Student: The target is prophage P2a protein 10, a Cro/CI family phage transcription regulator from Lactobacillaceae. Its sequence, possibly a single domain, is: MILKLKYYREAMNLTQEELARHAKVSVAMVQSMENGRRKGSTDTILKLSDALNVTVDDLLRGNNMTISHKKETSK

The starting design, a 72-residue minibinder, is: PSRRERVERELEREIEELERRVANDPSFTKRELQRANRRAIERAEAELSKKDAQQIRRKLWERFNRLSERLQ

Here is the predicted structure of the unmutated complex.
Amino acid sequence: MILKLKYYREAMNLTQEELARHAKVSVAMVQSMENGRRKGSTDTILKLSDALNVTVDDLLRGNNMTISHKKETSK
Amino acid sequence: PSRRERVERELEREIEELERRVANDPSFTKRELQRANRRAIERAEAELSKKDAQQIRRKLWERFNRLSERLQ
Repeated sequence: MILKLKYYREAMNLTQEELARHAKVSVAMVQSMENGRRKGSTDTILKLSDALNVTVDDLLRGNNMTISHKKETSK
Repeated sequence: PSRRERVERELEREIEELERRVANDPSFTKRELQRANRRAIERAEAELSKKDAQQIRRKLWERFNRLSERLQ
């Protein structure tokens, strides 16, 4: 299971190292969560949401899961 | 003005308003700031090229981080 962590990190043009440093978590943890190898603790998820300035809800699934599909003209 | 210039000015005005709220409105919450940041990201993605949006979003992230620290 992969959080929208990579989506928001890339949307803000941050490296995994920059995000990890700002969130005060290890780079290995960020990598593992983006790759789906680890789910991360609640505390880790909160730290990442704060660092990205998005809500925890935005990270877990996002409220936008169908928005890009509705705007595509090719299927 | 160019679309990038227009969008950037509008986002700057929004950030200035958020700065005033953080400084002056004790009811303004971190969750409200987080939602404003998400809307700014979505606007940049909708209106700008991928390259321009990425540059503006990095600037927004830096600004929103400083505002978030003040809400403590």

What is the site like?

Tutor: It spans helices and adjoining loops. All structures and effects on binding here are computed, not measured.

Student: The starting design has no reliable placement, so its Asn65 has no clear partners. Would N65Q be predicted to mature affinity?

Tutor: No, predicted affinity stays flat. The placement remains uncertain, and the start remains our baseline.

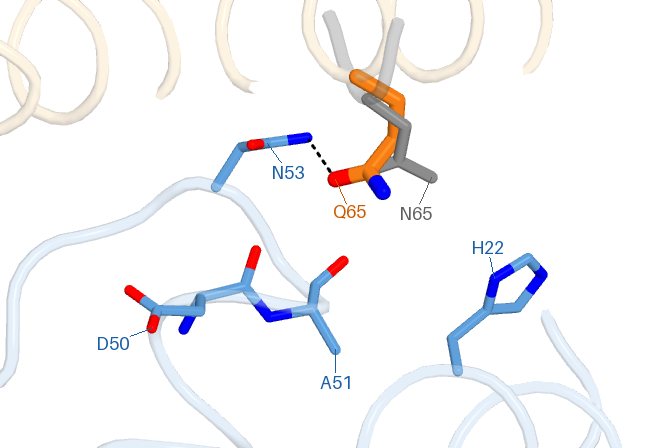
N65Q, with the old side chain gray, the new orange, and target residues including Ala51 and Asn53 blue. Throughout, dashed lines are the polar contacts of just the one model drawn; the text follows the consensus of the predictions, so the two can differ.

Student: Binder Glu45 also lacks clear partners. Would E45F with N65Q be expected to bind less well?

Tutor: No, better binding is expected, and both edits enter the baseline. Phe45 rests on the target's Ala11, while Gln65 meets its Ala51 and hydrogen-bonds to its Asn53. Since N65Q alone does little, the hydrophobic ring probably makes the difference, perhaps with help from Gln65.

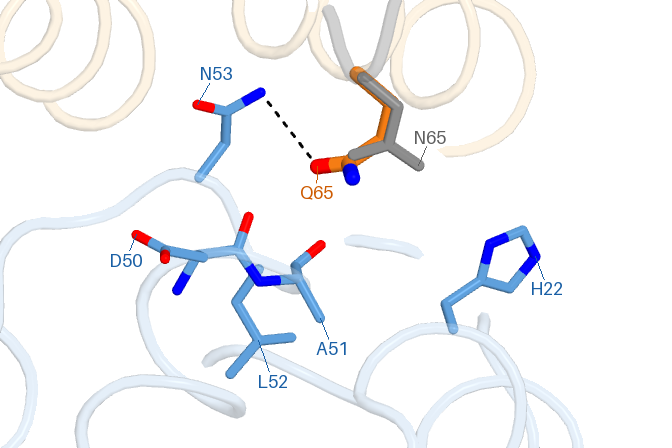
N65Q with the target's Ala51, Leu52 and Asn53.

Student: Binder Arg3 has no steady partner, and Arg35 grazes the target's Thr55. Is R3M with R35L a stronger or weaker candidate?

Tutor: Weaker, by prediction, with no settled placement. Such sparse contacts don't explain the loss.

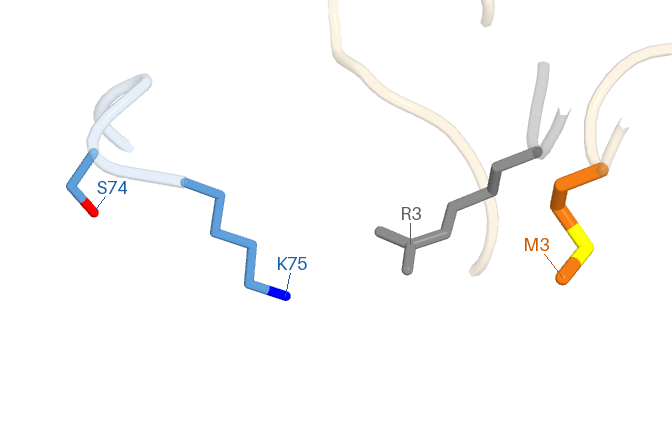
R3M with the target's Ser74 and Lys75.

Student: Arg57, in binder helix 3, lies against the target's Met12. Would R3K with R57K be expected to mature affinity?

Tutor: No, predicted affinity erodes, and docking becomes uncertain. Both edits preserve charge, so side-chain shape may matter at one position or both.

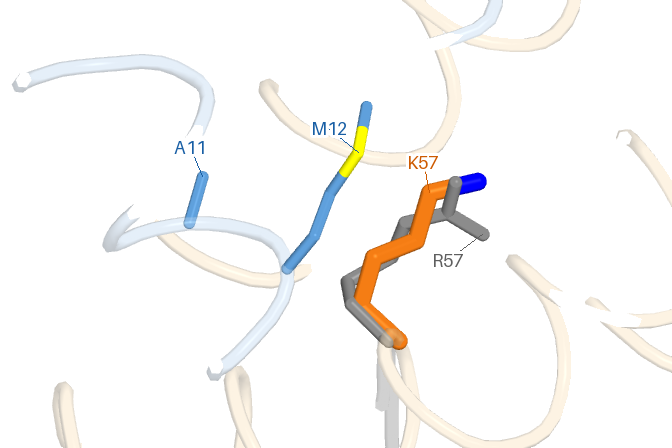
R57K with the target's Ala11 and Met12.

Student: Binder Lys30 forms a salt bridge with the target's Asp50. Trp61 contacts the target's Met12, Leu14 and His22 and hydrogen-bonds to its Ala51 backbone. Is K30R with W61H predicted to bind less well?

Tutor: Yes, far weaker binding is predicted, without a dependable placement. Histidine probably cannot cover the surface that tryptophan does, although K30R may contribute.

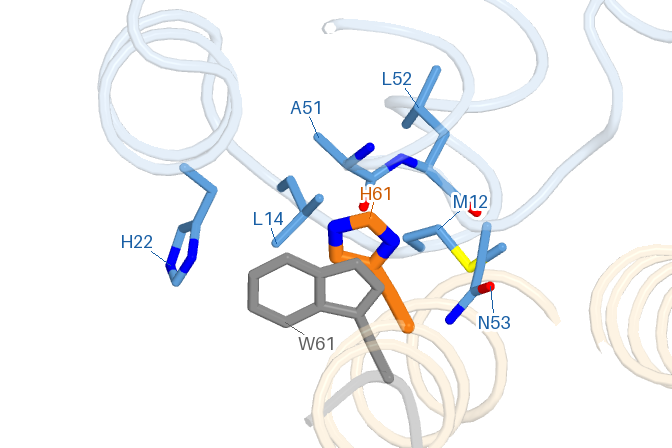
W61H, overlaid on the earlier design's pose, with the target's Met12, Leu14, His22 and Ala51.

Student: Binder Leu33 makes no lasting contact, while Arg57 touches the target's Met12. Is L33P with R57D a stronger or weaker candidate?

Tutor: Far weaker, the prediction suggests, and docking is unresolved. Proline may disrupt helix 2, and a short, charged aspartate seems a poor neighbour for methionine. Either could be responsible.

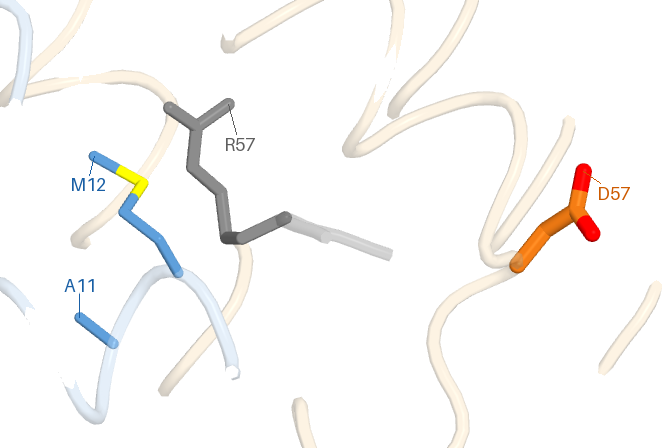
R57D, overlaid on the earlier design's pose, with the target's Ala11 and Met12.

Student: Binder loop residues Leu48 and Ser49 have no regular target partners. Would L48I with S49D be expected to mature affinity?

Tutor: No, computed affinity falls, and the placement becomes unclear. Contacts offer no explanation, though the loop may help align helices 2 and 3.

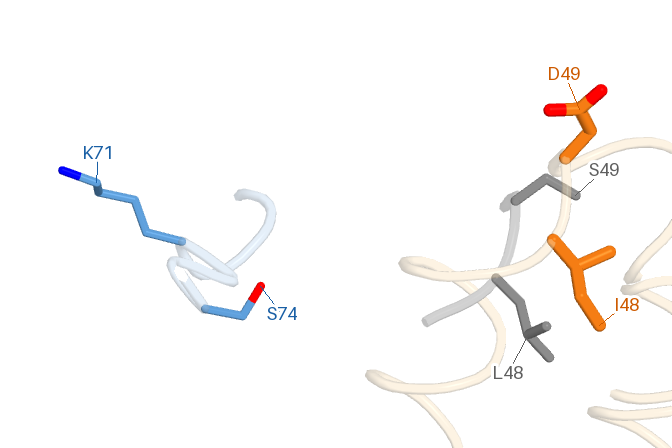
L48I and S49D with the target's Lys71 and Ser74.

Student: Binder Gln54 touches the target's Glu10 and Ala11, hydrogen-bonding to that glutamate's backbone. Would the Q54R mutant be expected to bind less well?

Tutor: Yes, weaker binding is expected. Arginine near glutamate sounds attractive, but no reliable arrangement emerges, and the reason is unclear.

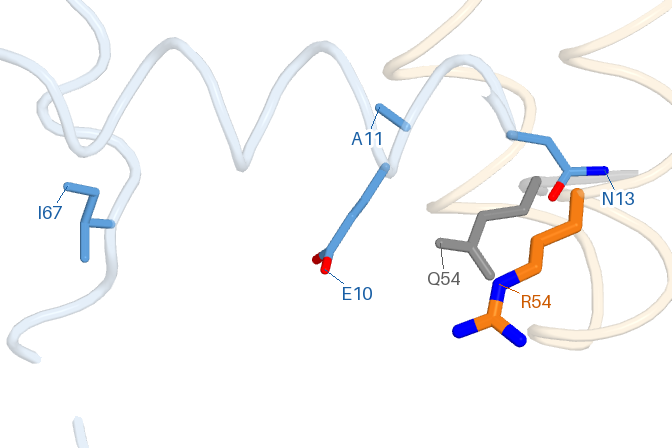
Q54R with the target's Glu10, Ala11 and Asn13.

Student: Back to binder Arg57, against the target's Met12: is R57M a stronger or weaker candidate?

Tutor: Far stronger, by prediction, and it joins the baseline. Met57 keeps that contact, although Gln54 stops packing against the target's Glu10, and Arg58 against its Asn13. A flexible, uncharged chain probably suits this greasy spot by avoiding the cost of burying charge.

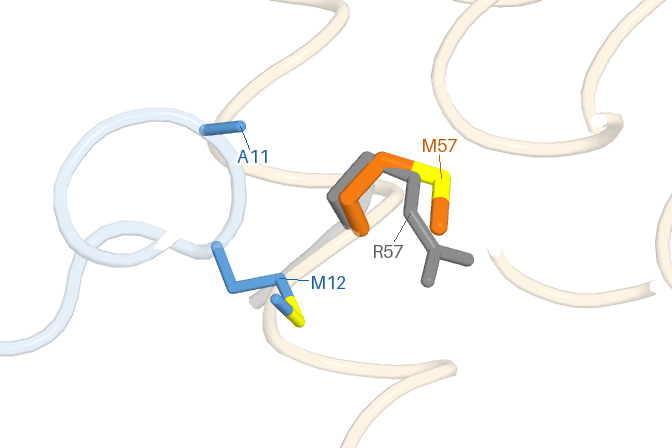
R57M with the target's Ala11 and Met12.

Student: Binder Arg35 still brushes the target's Thr55, and Trp61 engages its Met12, Leu14, His22 and Ala51. Would R35K with W61N be expected to mature affinity?

Tutor: No, predicted affinity drops sharply. Lys35 has no steady partner, and Asn61 reaches only the target's Met12. Met57 loses that methionine, and binder Arg58 loses the target's Leu14 and Glu18. The large ring may therefore support neighbouring contacts, though its effect isn't isolated.

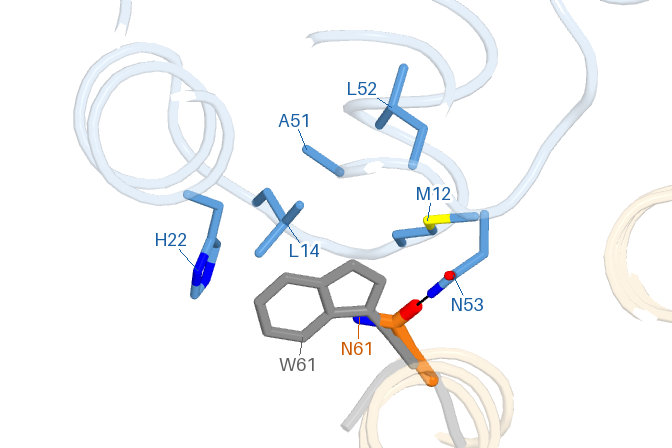
W61N with the target's Met12, Leu14, His22 and Ala51.

Student: Gln55, in binder helix 3, has no consistent target contact. Is the Q55E mutant predicted to bind less well?

Tutor: No, comparable binding is expected, so the baseline stands. Glutamate finds no partner either, which probably explains the tolerance.

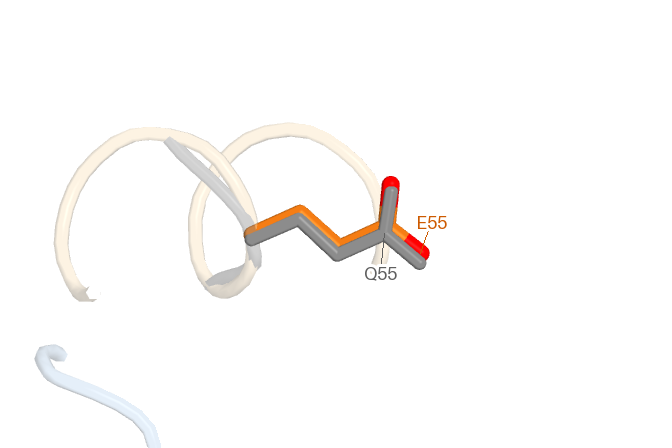
Q55E, with no target residue near enough to draw.

Student: Binder Ala40 lacks a steady partner. Gln54 touches the target's Asn13 and hydrogen-bonds to its Glu10 backbone. Is A40M with Q54R a stronger or weaker candidate?

Tutor: Stronger, as modelled, and both edits carry forward. Arg54 keeps the backbone bond, packs against the target's Glu10 and Ala11, and forms a salt bridge with that glutamate. Met40 makes no lasting target contact, and Gln65 leaves the target's Ala51. The bridge may help, but Q54R alone fares worse in the earlier baseline, so any benefit may depend on Met57 or Met40.

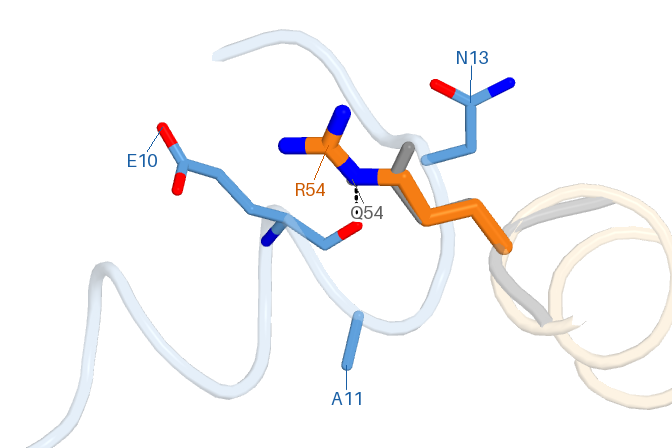
Q54R with the target's Glu10, Ala11 and Asn13.

Student: Binder Met57 meets the target's Met12. Arg58 hydrogen-bonds to the target's Asn13 backbone, touches its Leu14 and pairs with its Glu18. Would M57Y with R58S be expected to bind less well?

Tutor: Yes, much weaker binding is predicted. Tyr57 only skims the target's Ala11 and Met12, and Ser58 its Met12 and Asn13. Binder Ile41 also loses that methionine. Serine cannot replace the salt bridge, and the rigid tyrosine may fit poorly, so both are suspects.

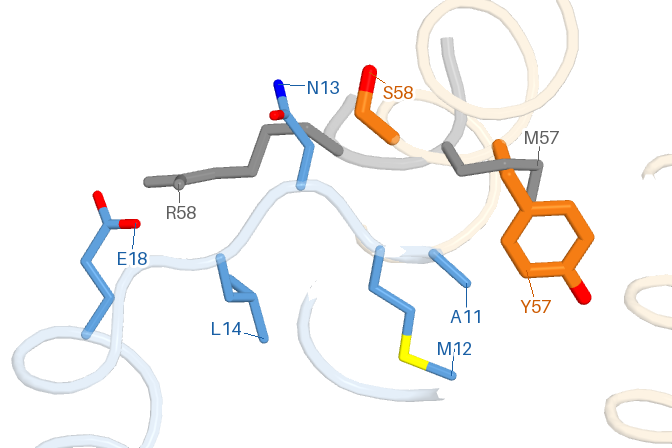
M57Y and R58S with the target's Met12, Asn13, Leu14 and Glu18.

Student: Arg70, near the binder's end, has no regular target partner. Would R70L be expected to mature affinity?

Tutor: No, predicted affinity is level, and the baseline stays. Leu70 remains unengaged too. Arg54 gains a hydrogen bond to the target's Asn13, without evident benefit.

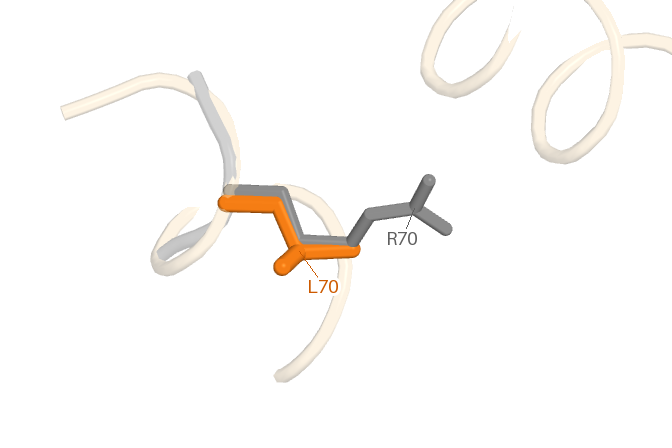
R70L, with no target residue within drawing range.

Student: Ile41, in binder helix 2, sits against the target's Tyr8 and Met12. Is the I41L mutant a stronger or weaker candidate?

Tutor: Neither; it is predicted to be equivalent and isn't retained. Leucine keeps both contacts and adds the target's Tyr7 and Ala11. Either hydrophobic shape apparently serves.

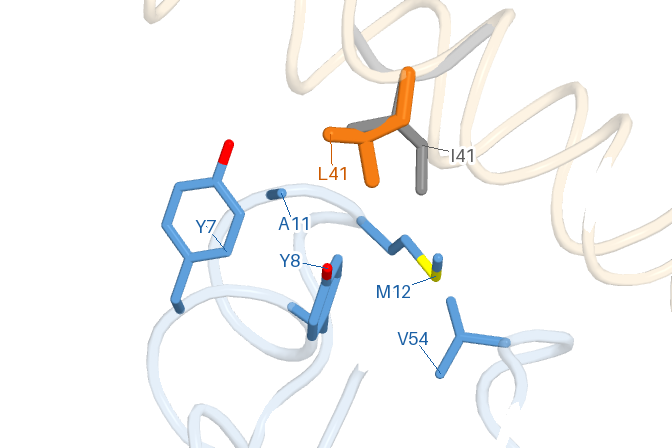
I41L with the target's Tyr7, Tyr8, Ala11 and Met12.

Student: Binder Arg31 forms a salt bridge with the target's Asp57. Would R31E be predicted to mature affinity?

Tutor: No, computed affinity stays flat, leaving the baseline unchanged. Glu31 merely brushes the target's Thr55, so the lost bridge probably contributes little.

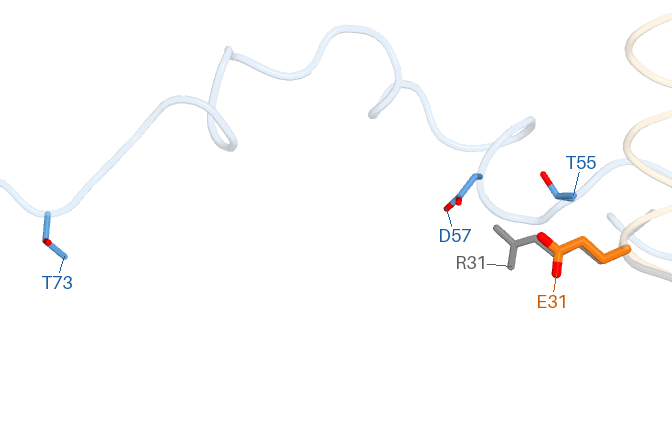
R31E with the target's Thr55 and Asp57.

Student: Which design is best overall?

Tutor: The one carrying A40M, E45F, Q54R, R57M and N65Q, with a confidently modelled interface and far better predicted binding than the start: PSRRERVERELEREIEELERRVANDPSFTKRELQRANRRMIERAFAELSKKDARQIMRKLWERFQRLSERLQ

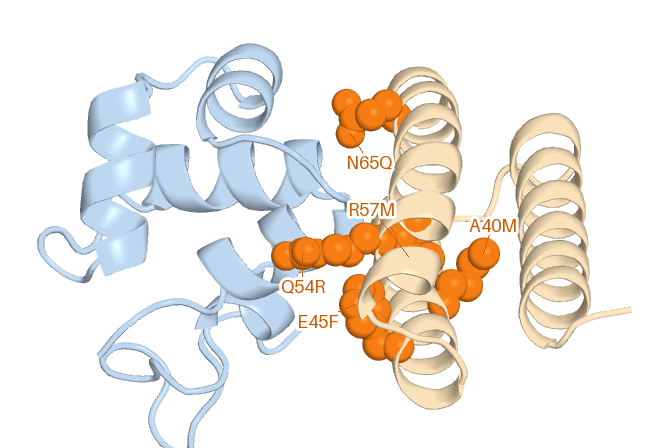
The final complex, with the target pale blue, the binder pale orange and side chains differing from the start as orange spheres.

Student: What does this target want from a binder?

Tutor: The predictions favor hydrophobic cover around the target's Ala11 and Met12: isoleucine or leucine at binder position 41, phenylalanine at 45, flexible methionine at 57 and large tryptophan at 61. Alongside, they favor binder Arg58 pairing with the target's Glu18 and, with Met40 and Met57 present, Arg54 pairing with its Glu10.

Polar binder residues Gln34, Asn37 and Gln65 hydrogen-bond along the target's Asp50 to Val54, while Phe64 covers its Asn53 and Arg38 pairs with its Asp58. Of these five positions, only 65 is probed by an edit.

The predictions disfavor charge at binder position 57. Judging from paired edits, they also argue against shrinking Trp61 or Arg58, placing tyrosine at 57, putting proline in helix 2, or disturbing the loop that follows it.